The target is a dinitrogenase iron-molybdenum cofactor biosynthesis protein from Bacteroidota, or possibly one domain of it. Its site is a largely helical surface bordered by strands and loops.

Target sequence: MKIAITAENDSLQAMVDARFGRCTYFAVYDTETKQTTFHANPAKEASHGAGPAAVQFVARLGVSRLLAREFGAKIISLLQDLNIEKQQIQPDSIETVIKNLE

The binder is an antibody Fv with a heavy chain (HC) and a light chain (LC), each numbered sequentially. Residues without a chain label belong to the target.

Starting design: VH: QVQLVQSGAEVKETGESLNISCKVSGNSSTDYIISWVRQMPGNGLEWMGRIYLKDSDTNYRPSFQGHVTISADKSTSTAYLQWRSLKASDTAMYYCARERFTSVGGGYLILFTDIWGQGTMVTVSS VL: EIVMTQSPLTLPVTPGAPASISCRSSQSLYLFYGFYDLDWYLQKPGQSPQLLIYLASRRASGVPDRFSGSGSGTDFTLKISRVEAEDVGVYYCMQNLRQMDFGQGTRLEIK

All structures and outcomes here are computed predictions, and none is a measurement.

In the starting design, the target's Arg60 forms salt bridges with HC Glu99 and LC Asp37. The binder's CDR-H2 covers Lys2, His39, Phe57 and Leu61, CDR-H3 runs past Gln56 to the loop around His48, and the light chain reaches Pro52, Asp81 and Leu82.

With tyrosine in place of LC Gln27, in CDR-L1, the binder is predicted to end up binding far worse. The glutamine donates a hydrogen bond to the backbone of Asp81, whereas tyrosine finds no lasting contact. Its rigid ring probably cannot put a donor where the flexible amide does.

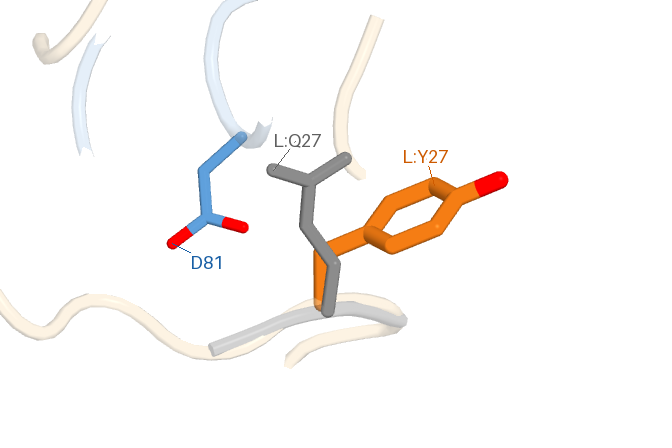
Tyrosine (orange) in place of LC Gln27 (gray) is shown beside the target's Asp81 (blue). The close-ups each come from a single predicted structure, whose polar contacts are dashed; the text counts only contacts that most of the models share.

Isoleucine in place of LC Arg98, in CDR-L3, probably makes a far worse binder, according to the prediction. Both residues rest against Leu82, but isoleucine cannot supply arginine's hydrogen bond to the Val63 backbone, which may account for the decline. Hydrogen bonds from HC Asp57 to His39 and from the HC Leu109 backbone to Gln56 also disappear, although LC Tyr33 gains contact with Lys74.

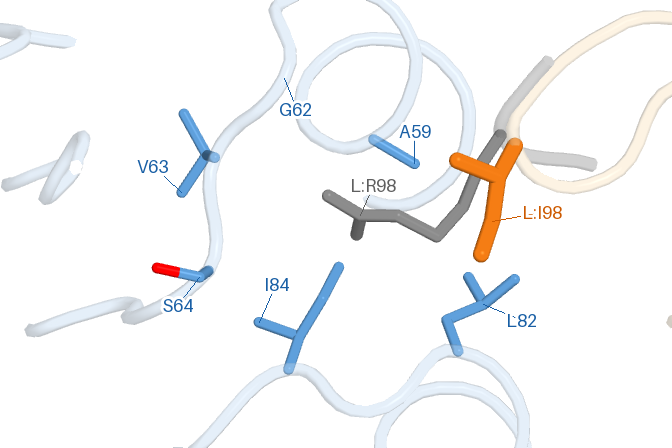
Isoleucine in place of LC Arg98 is shown near Val63, Leu82 and Ile84.

The design with tyrosine in place of LC Arg98 looks like a large step backward in predicted binding. The complex cannot be placed reliably, so no new contacts can be read. Taken with the isoleucine result, this suggests that the position needs arginine's long reach to the Val63 backbone as well as bulk against Leu82.

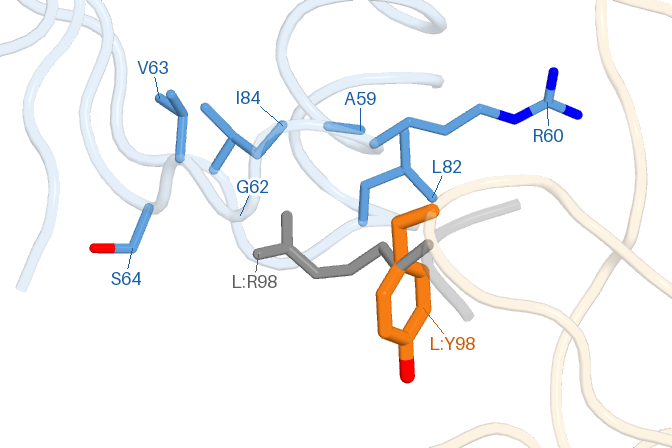
Tyrosine in place of LC Arg98 is shown with Arg60, Val63 and Leu82.

The model indicates that arginine in place of HC Leu111, in CDR-H3, greatly weakens the interface. Leucine lies against Gln56 and Arg60, and its backbone hydrogen-bonds to both. The edited binder has no dependable pose, but a positive charge so close to Arg60 is a plausible source of repulsion.

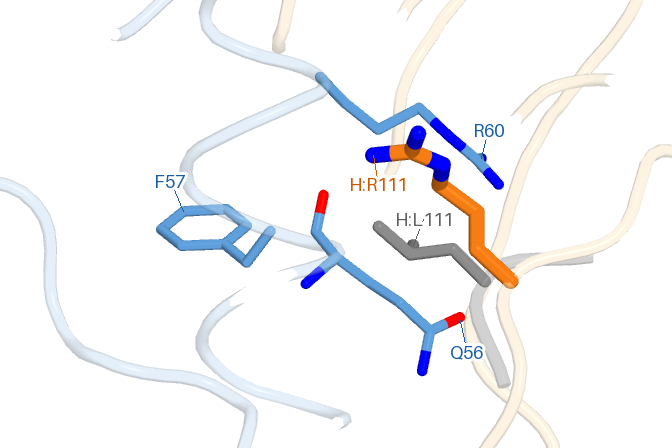
Arginine in place of HC Leu111 is laid onto the earlier design's pose, beside Gln56, Phe57 and Arg60.

Carrying leucine in place of HC Tyr52, in CDR-H2, the binder is expected to attach more firmly. Leucine meets Phe57 and Leu61 just as tyrosine does, and the smaller, wholly nonpolar side chain may fit this hydrophobic patch better. At Arg60, LC Leu97 gains a backbone hydrogen bond while LC Asn96 loses its packing. This becomes the best design so far.

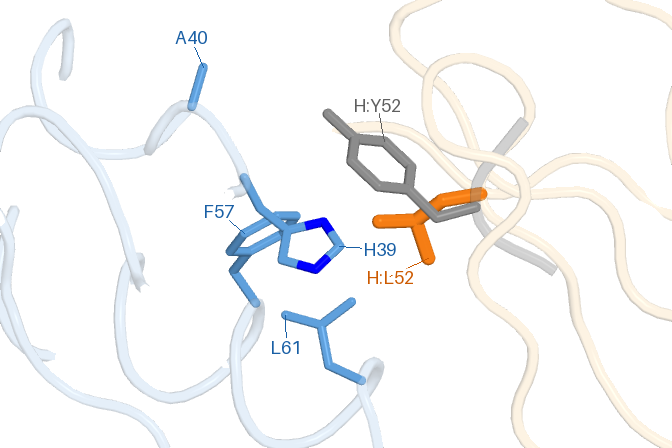
Leucine in place of HC Tyr52 is shown with His39, Phe57 and Leu61.

Given glycine in place of LC Tyr33, in CDR-L1, the design is expected to roughly equal the best design so far in binding. In that design the tyrosine touches Lys74 and hydrogen-bonds to it, while glycine makes no steady contact. The interaction apparently adds little, perhaps because water serves the lysine equally well. The edit is not kept.

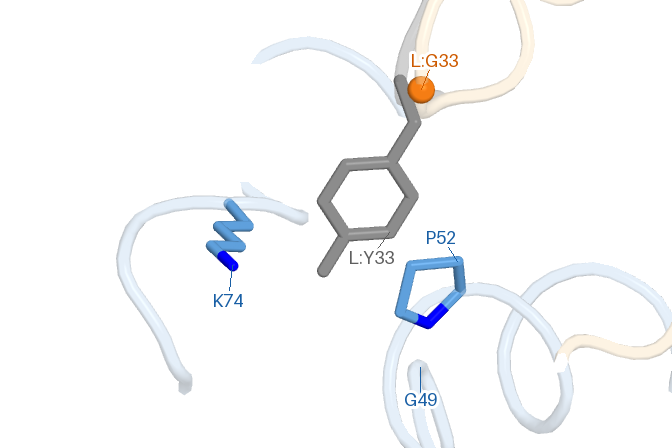
Glycine in place of LC Tyr33 is shown with Gly49, Pro52 and Lys74.

With leucine in place of HC Tyr108 in CDR-H3 and arginine in place of LC Asn96 in CDR-L3, predicted binding ends up far worse. Leucine only grazes His48 and Gly49, where the ring sat snugly. Arginine keeps the backbone hydrogen bond to Arg60 but brings a like charge close to it. HC Leu111 also loses its backbone bond to Arg60, and HC Asp57 its contact with Leu61. Either edit could be responsible, and both are dropped.

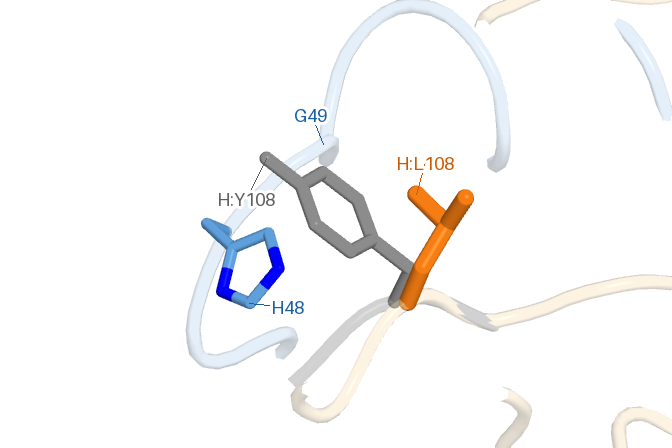
Leucine in place of HC Tyr108 is shown with His48 and Gly49.

Alanine in place of LC Phe32, in CDR-L1, is probably neutral for modelled binding. Alanine still touches Pro52, and LC Tyr33 now meets Gly49 and Pro52, possibly making up for the missing ring. Some contacts elsewhere lapse, including that of LC Arg98 with Leu82. The phenylalanine stays.

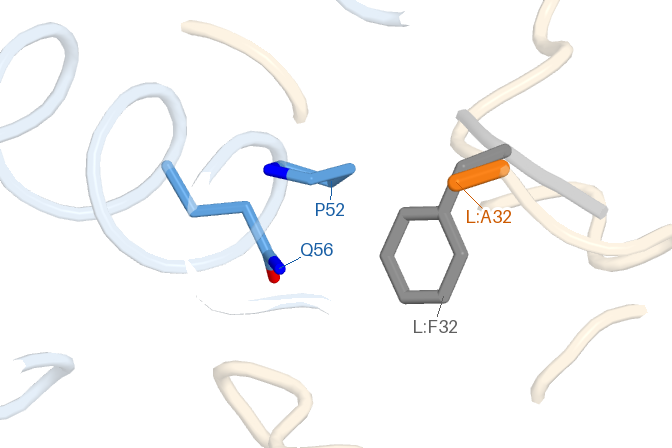
Alanine in place of LC Phe32 is shown with Pro52 and Gln56.

The design with threonine in place of HC Asp55, in CDR-H2, looks like an improvement in predicted binding. Both side chains lie against His39 and hydrogen-bond to it, so the direct contacts do not explain the gain, though a neutral hydroxyl may be easier to bury than a carboxylate. Nearby, HC Asp57 trades its Leu61 contact for a hydrogen bond to Thr37, and the contacts around Arg60 rearrange. This is now the best design so far.

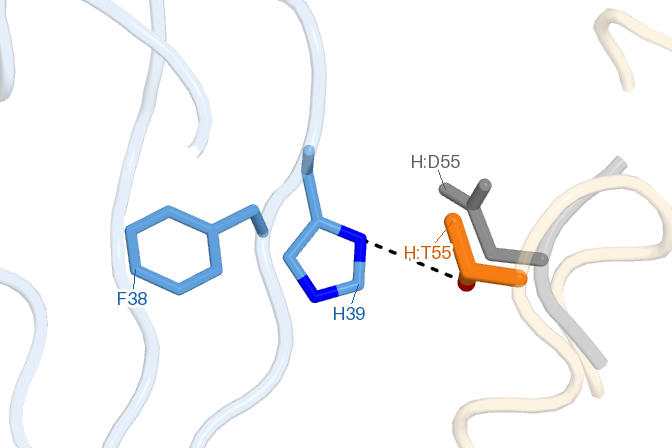
Threonine in place of HC Asp55 is shown with Phe38 and His39.

The model indicates that valine in place of HC Leu53 leaves the interface about as strong as before. Although the position lies in CDR-H2, neither residue engages the target consistently, so a shorter side chain presumably has little to disturb. The edit is set aside.

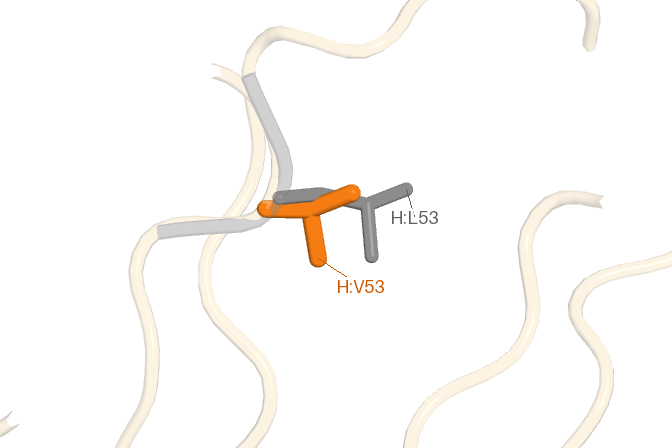
Valine in place of HC Leu53 is shown with no target residue near enough to draw.

Carrying leucine in place of HC Asn59 in CDR-H2 and proline in place of HC Leu111, the binder is expected to attach less firmly. Asparagine hydrogen-bonds to the Arg60 backbone and touches Leu61, whereas leucine meets only Gly62. Proline still lies against Gln56 and Arg60, but the backbone hydrogen bonds to both are gone, as is that of HC Leu109 to Gln56. Proline lacks an amide hydrogen and constrains the loop, which may contribute, but the effects of the edits cannot be separated. Neither is kept.

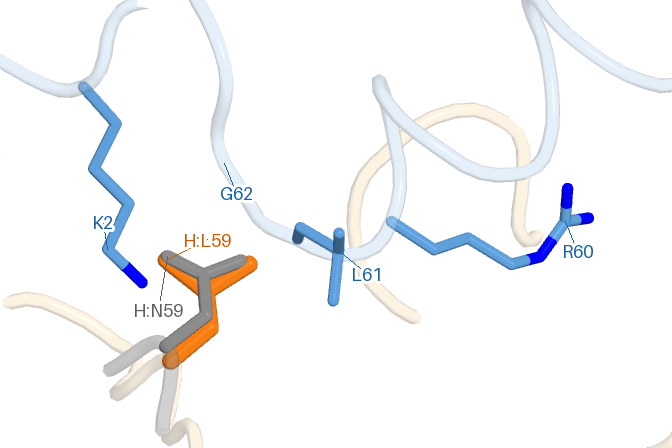
Leucine in place of HC Asn59 is shown with Lys2, Arg60, Leu61 and Gly62.

Given leucine in place of HC Gly107, in CDR-H3, the design is expected to bind about as well as the best design so far. Glycine pairs its backbone with those of Ser47 and His48. Leucine keeps only the His48 pairing but adds side-chain contact there, while HC Tyr108 leaves Gly49. Gains and losses seem to cancel, and the glycine stays.

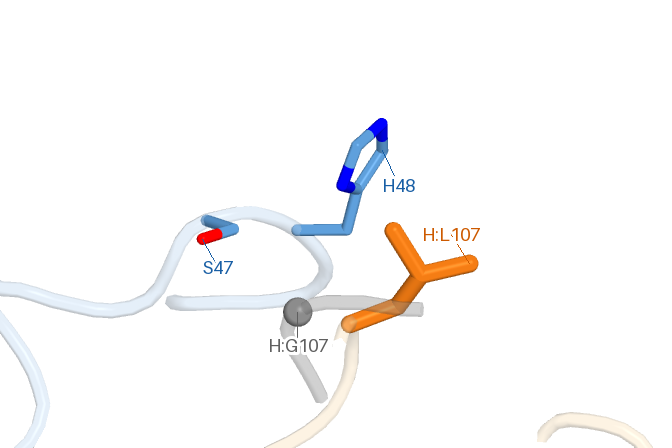
Leucine in place of HC Gly107 is shown with Ser47 and His48.

With tyrosine in place of HC Ile110, also in CDR-H3, predicted binding ends up much as before. Either residue merely brushes Gln56, so the ring appears to find no useful surface. Among the shifts nearby, HC Phe101 reaches Gln56 and HC Gly107 loses its bond to Ser47. The edit is not carried forward.

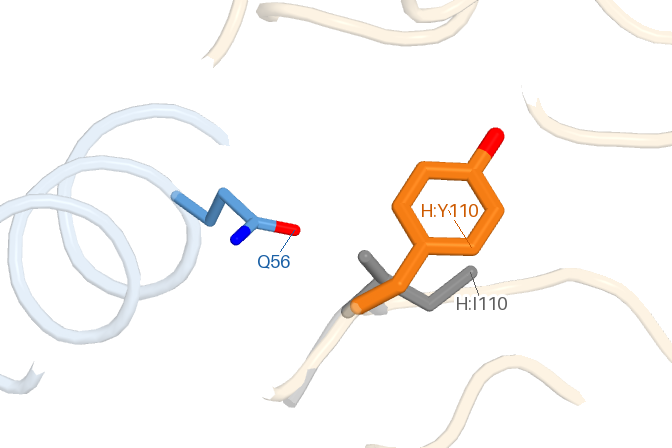
Tyrosine in place of HC Ile110 is shown beside Gln56.

Methionine in place of LC Phe32 is probably a neutral edit for computed binding, and it is not kept. Methionine rests on Pro52, as phenylalanine and alanine do. This contact appears to accept nonpolar side chains of quite different sizes.

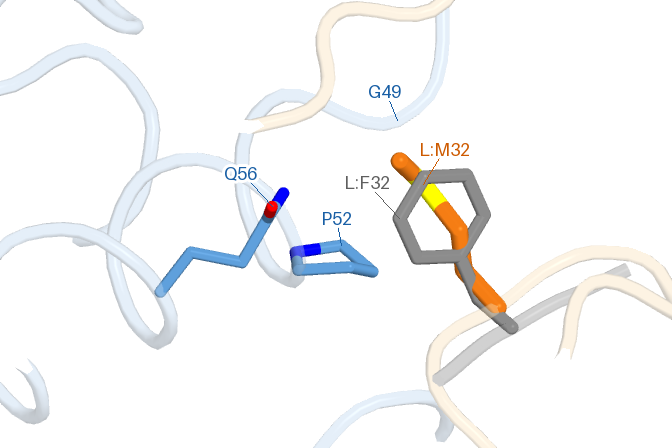
Methionine in place of LC Phe32 is shown with Gly49, Pro52 and Gln56.

The design with tyrosine in place of HC Leu111 looks like an even trade in predicted binding. The ring extends the packing from Gln56 and Arg60 to Phe57, and the backbone keeps its hydrogen bond to Gln56 but loses the one to Arg60. The extra surface may offset that loss, and its tolerance suggests that arginine's difficulty here is charge more than size. The leucine stays.

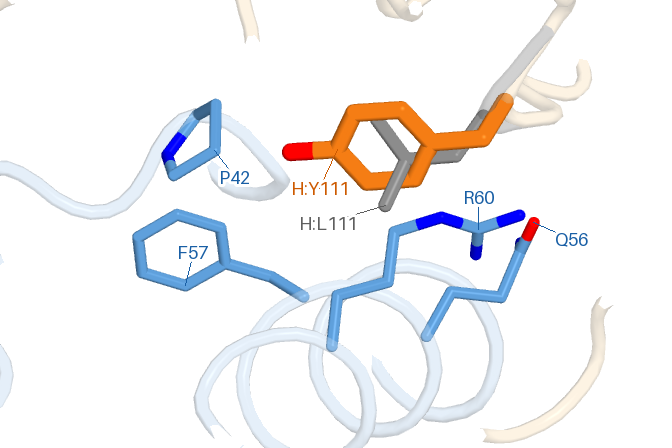
Tyrosine in place of HC Leu111 is shown with Pro42, Gln56, Phe57 and Arg60.

The model indicates that phenylalanine in place of HC Ile33 in CDR-H1, together with leucine in place of HC Asp57 in CDR-H2, strengthens the interface. Isoleucine scarcely reaches Arg60, whereas phenylalanine lies against Phe57, Arg60 and Leu61. Leucine gives up aspartate's salt bridge to Lys2 and hydrogen bonds to Thr37 and His39, and nestles among Lys2, Val28, His39 and Leu61. Burying more nonpolar surface plausibly outweighs the lost polar bonds, though neither edit can be credited alone. Both are kept.

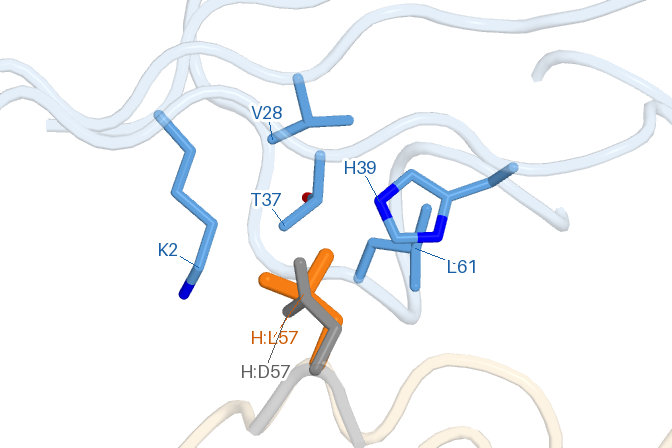
Leucine in place of HC Asp57 is shown with Lys2, Val28, Thr37, His39 and Leu61.

The best design overall therefore carries HC Phe33, HC Leu52, HC Thr55 and HC Leu57, with the light chain unchanged. It is predicted to bind far better than the starting design, and its interface is modelled with confidence.

Final design: VH: QVQLVQSGAEVKETGESLNISCKVSGNSSTDYFISWVRQMPGNGLEWMGRILLKTSLTNYRPSFQGHVTISADKSTSTAYLQWRSLKASDTAMYYCARERFTSVGGGYLILFTDIWGQGTMVTVSS VL: EIVMTQSPLTLPVTPGAPASISCRSSQSLYLFYGFYDLDWYLQKPGQSPQLLIYLASRRASGVPDRFSGSGSGTDFTLKISRVEAEDVGVYYCMQNLRQMDFGQGTRLEIK

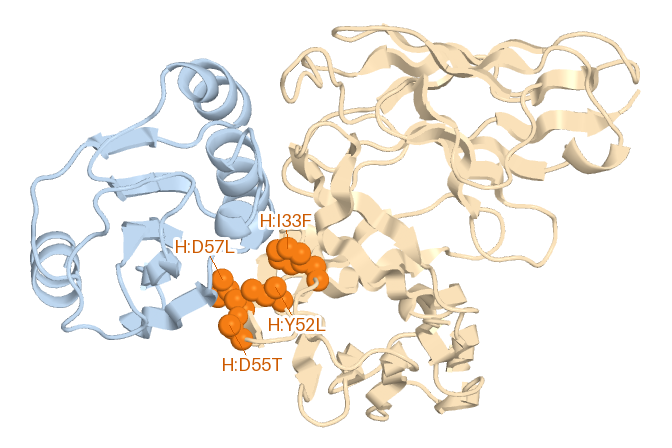
The whole final complex is shown with the target in pale blue, the binder in pale orange and the side chains that differ from the start as orange spheres.

Against this target, the predictions favor nonpolar cover for the patch formed by Val28, Phe57 and Leu61, supplied by HC Leu52 and the pair HC Phe33 and HC Leu57. Beside that patch, they prefer a small, neutral hydrogen-bonding partner for His39, as in HC Thr55. Arg60 sits at the center, with the acidic HC Glu99 and LC Asp37 pairing with its charge and HC Asn59 bonding to its backbone. HC position 111 suits a bulky, uncharged residue such as leucine or tyrosine whose backbone can still bond to Gln56. On the light chain, the predictions favor keeping the long polar side chains of LC Gln27 and LC Arg98, which reach the target's backbone.

They disfavor replacing those donors with rings or, at LC position 98, a branched hydrocarbon, and they disfavor adding positive charge near Arg60. Proline at HC position 111 and leucine at HC positions 59 and 108 also call for caution, although each is seen only alongside another edit. LC positions 32 and 33 and HC positions 53, 107 and 110 tolerate the edits tried, with no predicted gain in binding.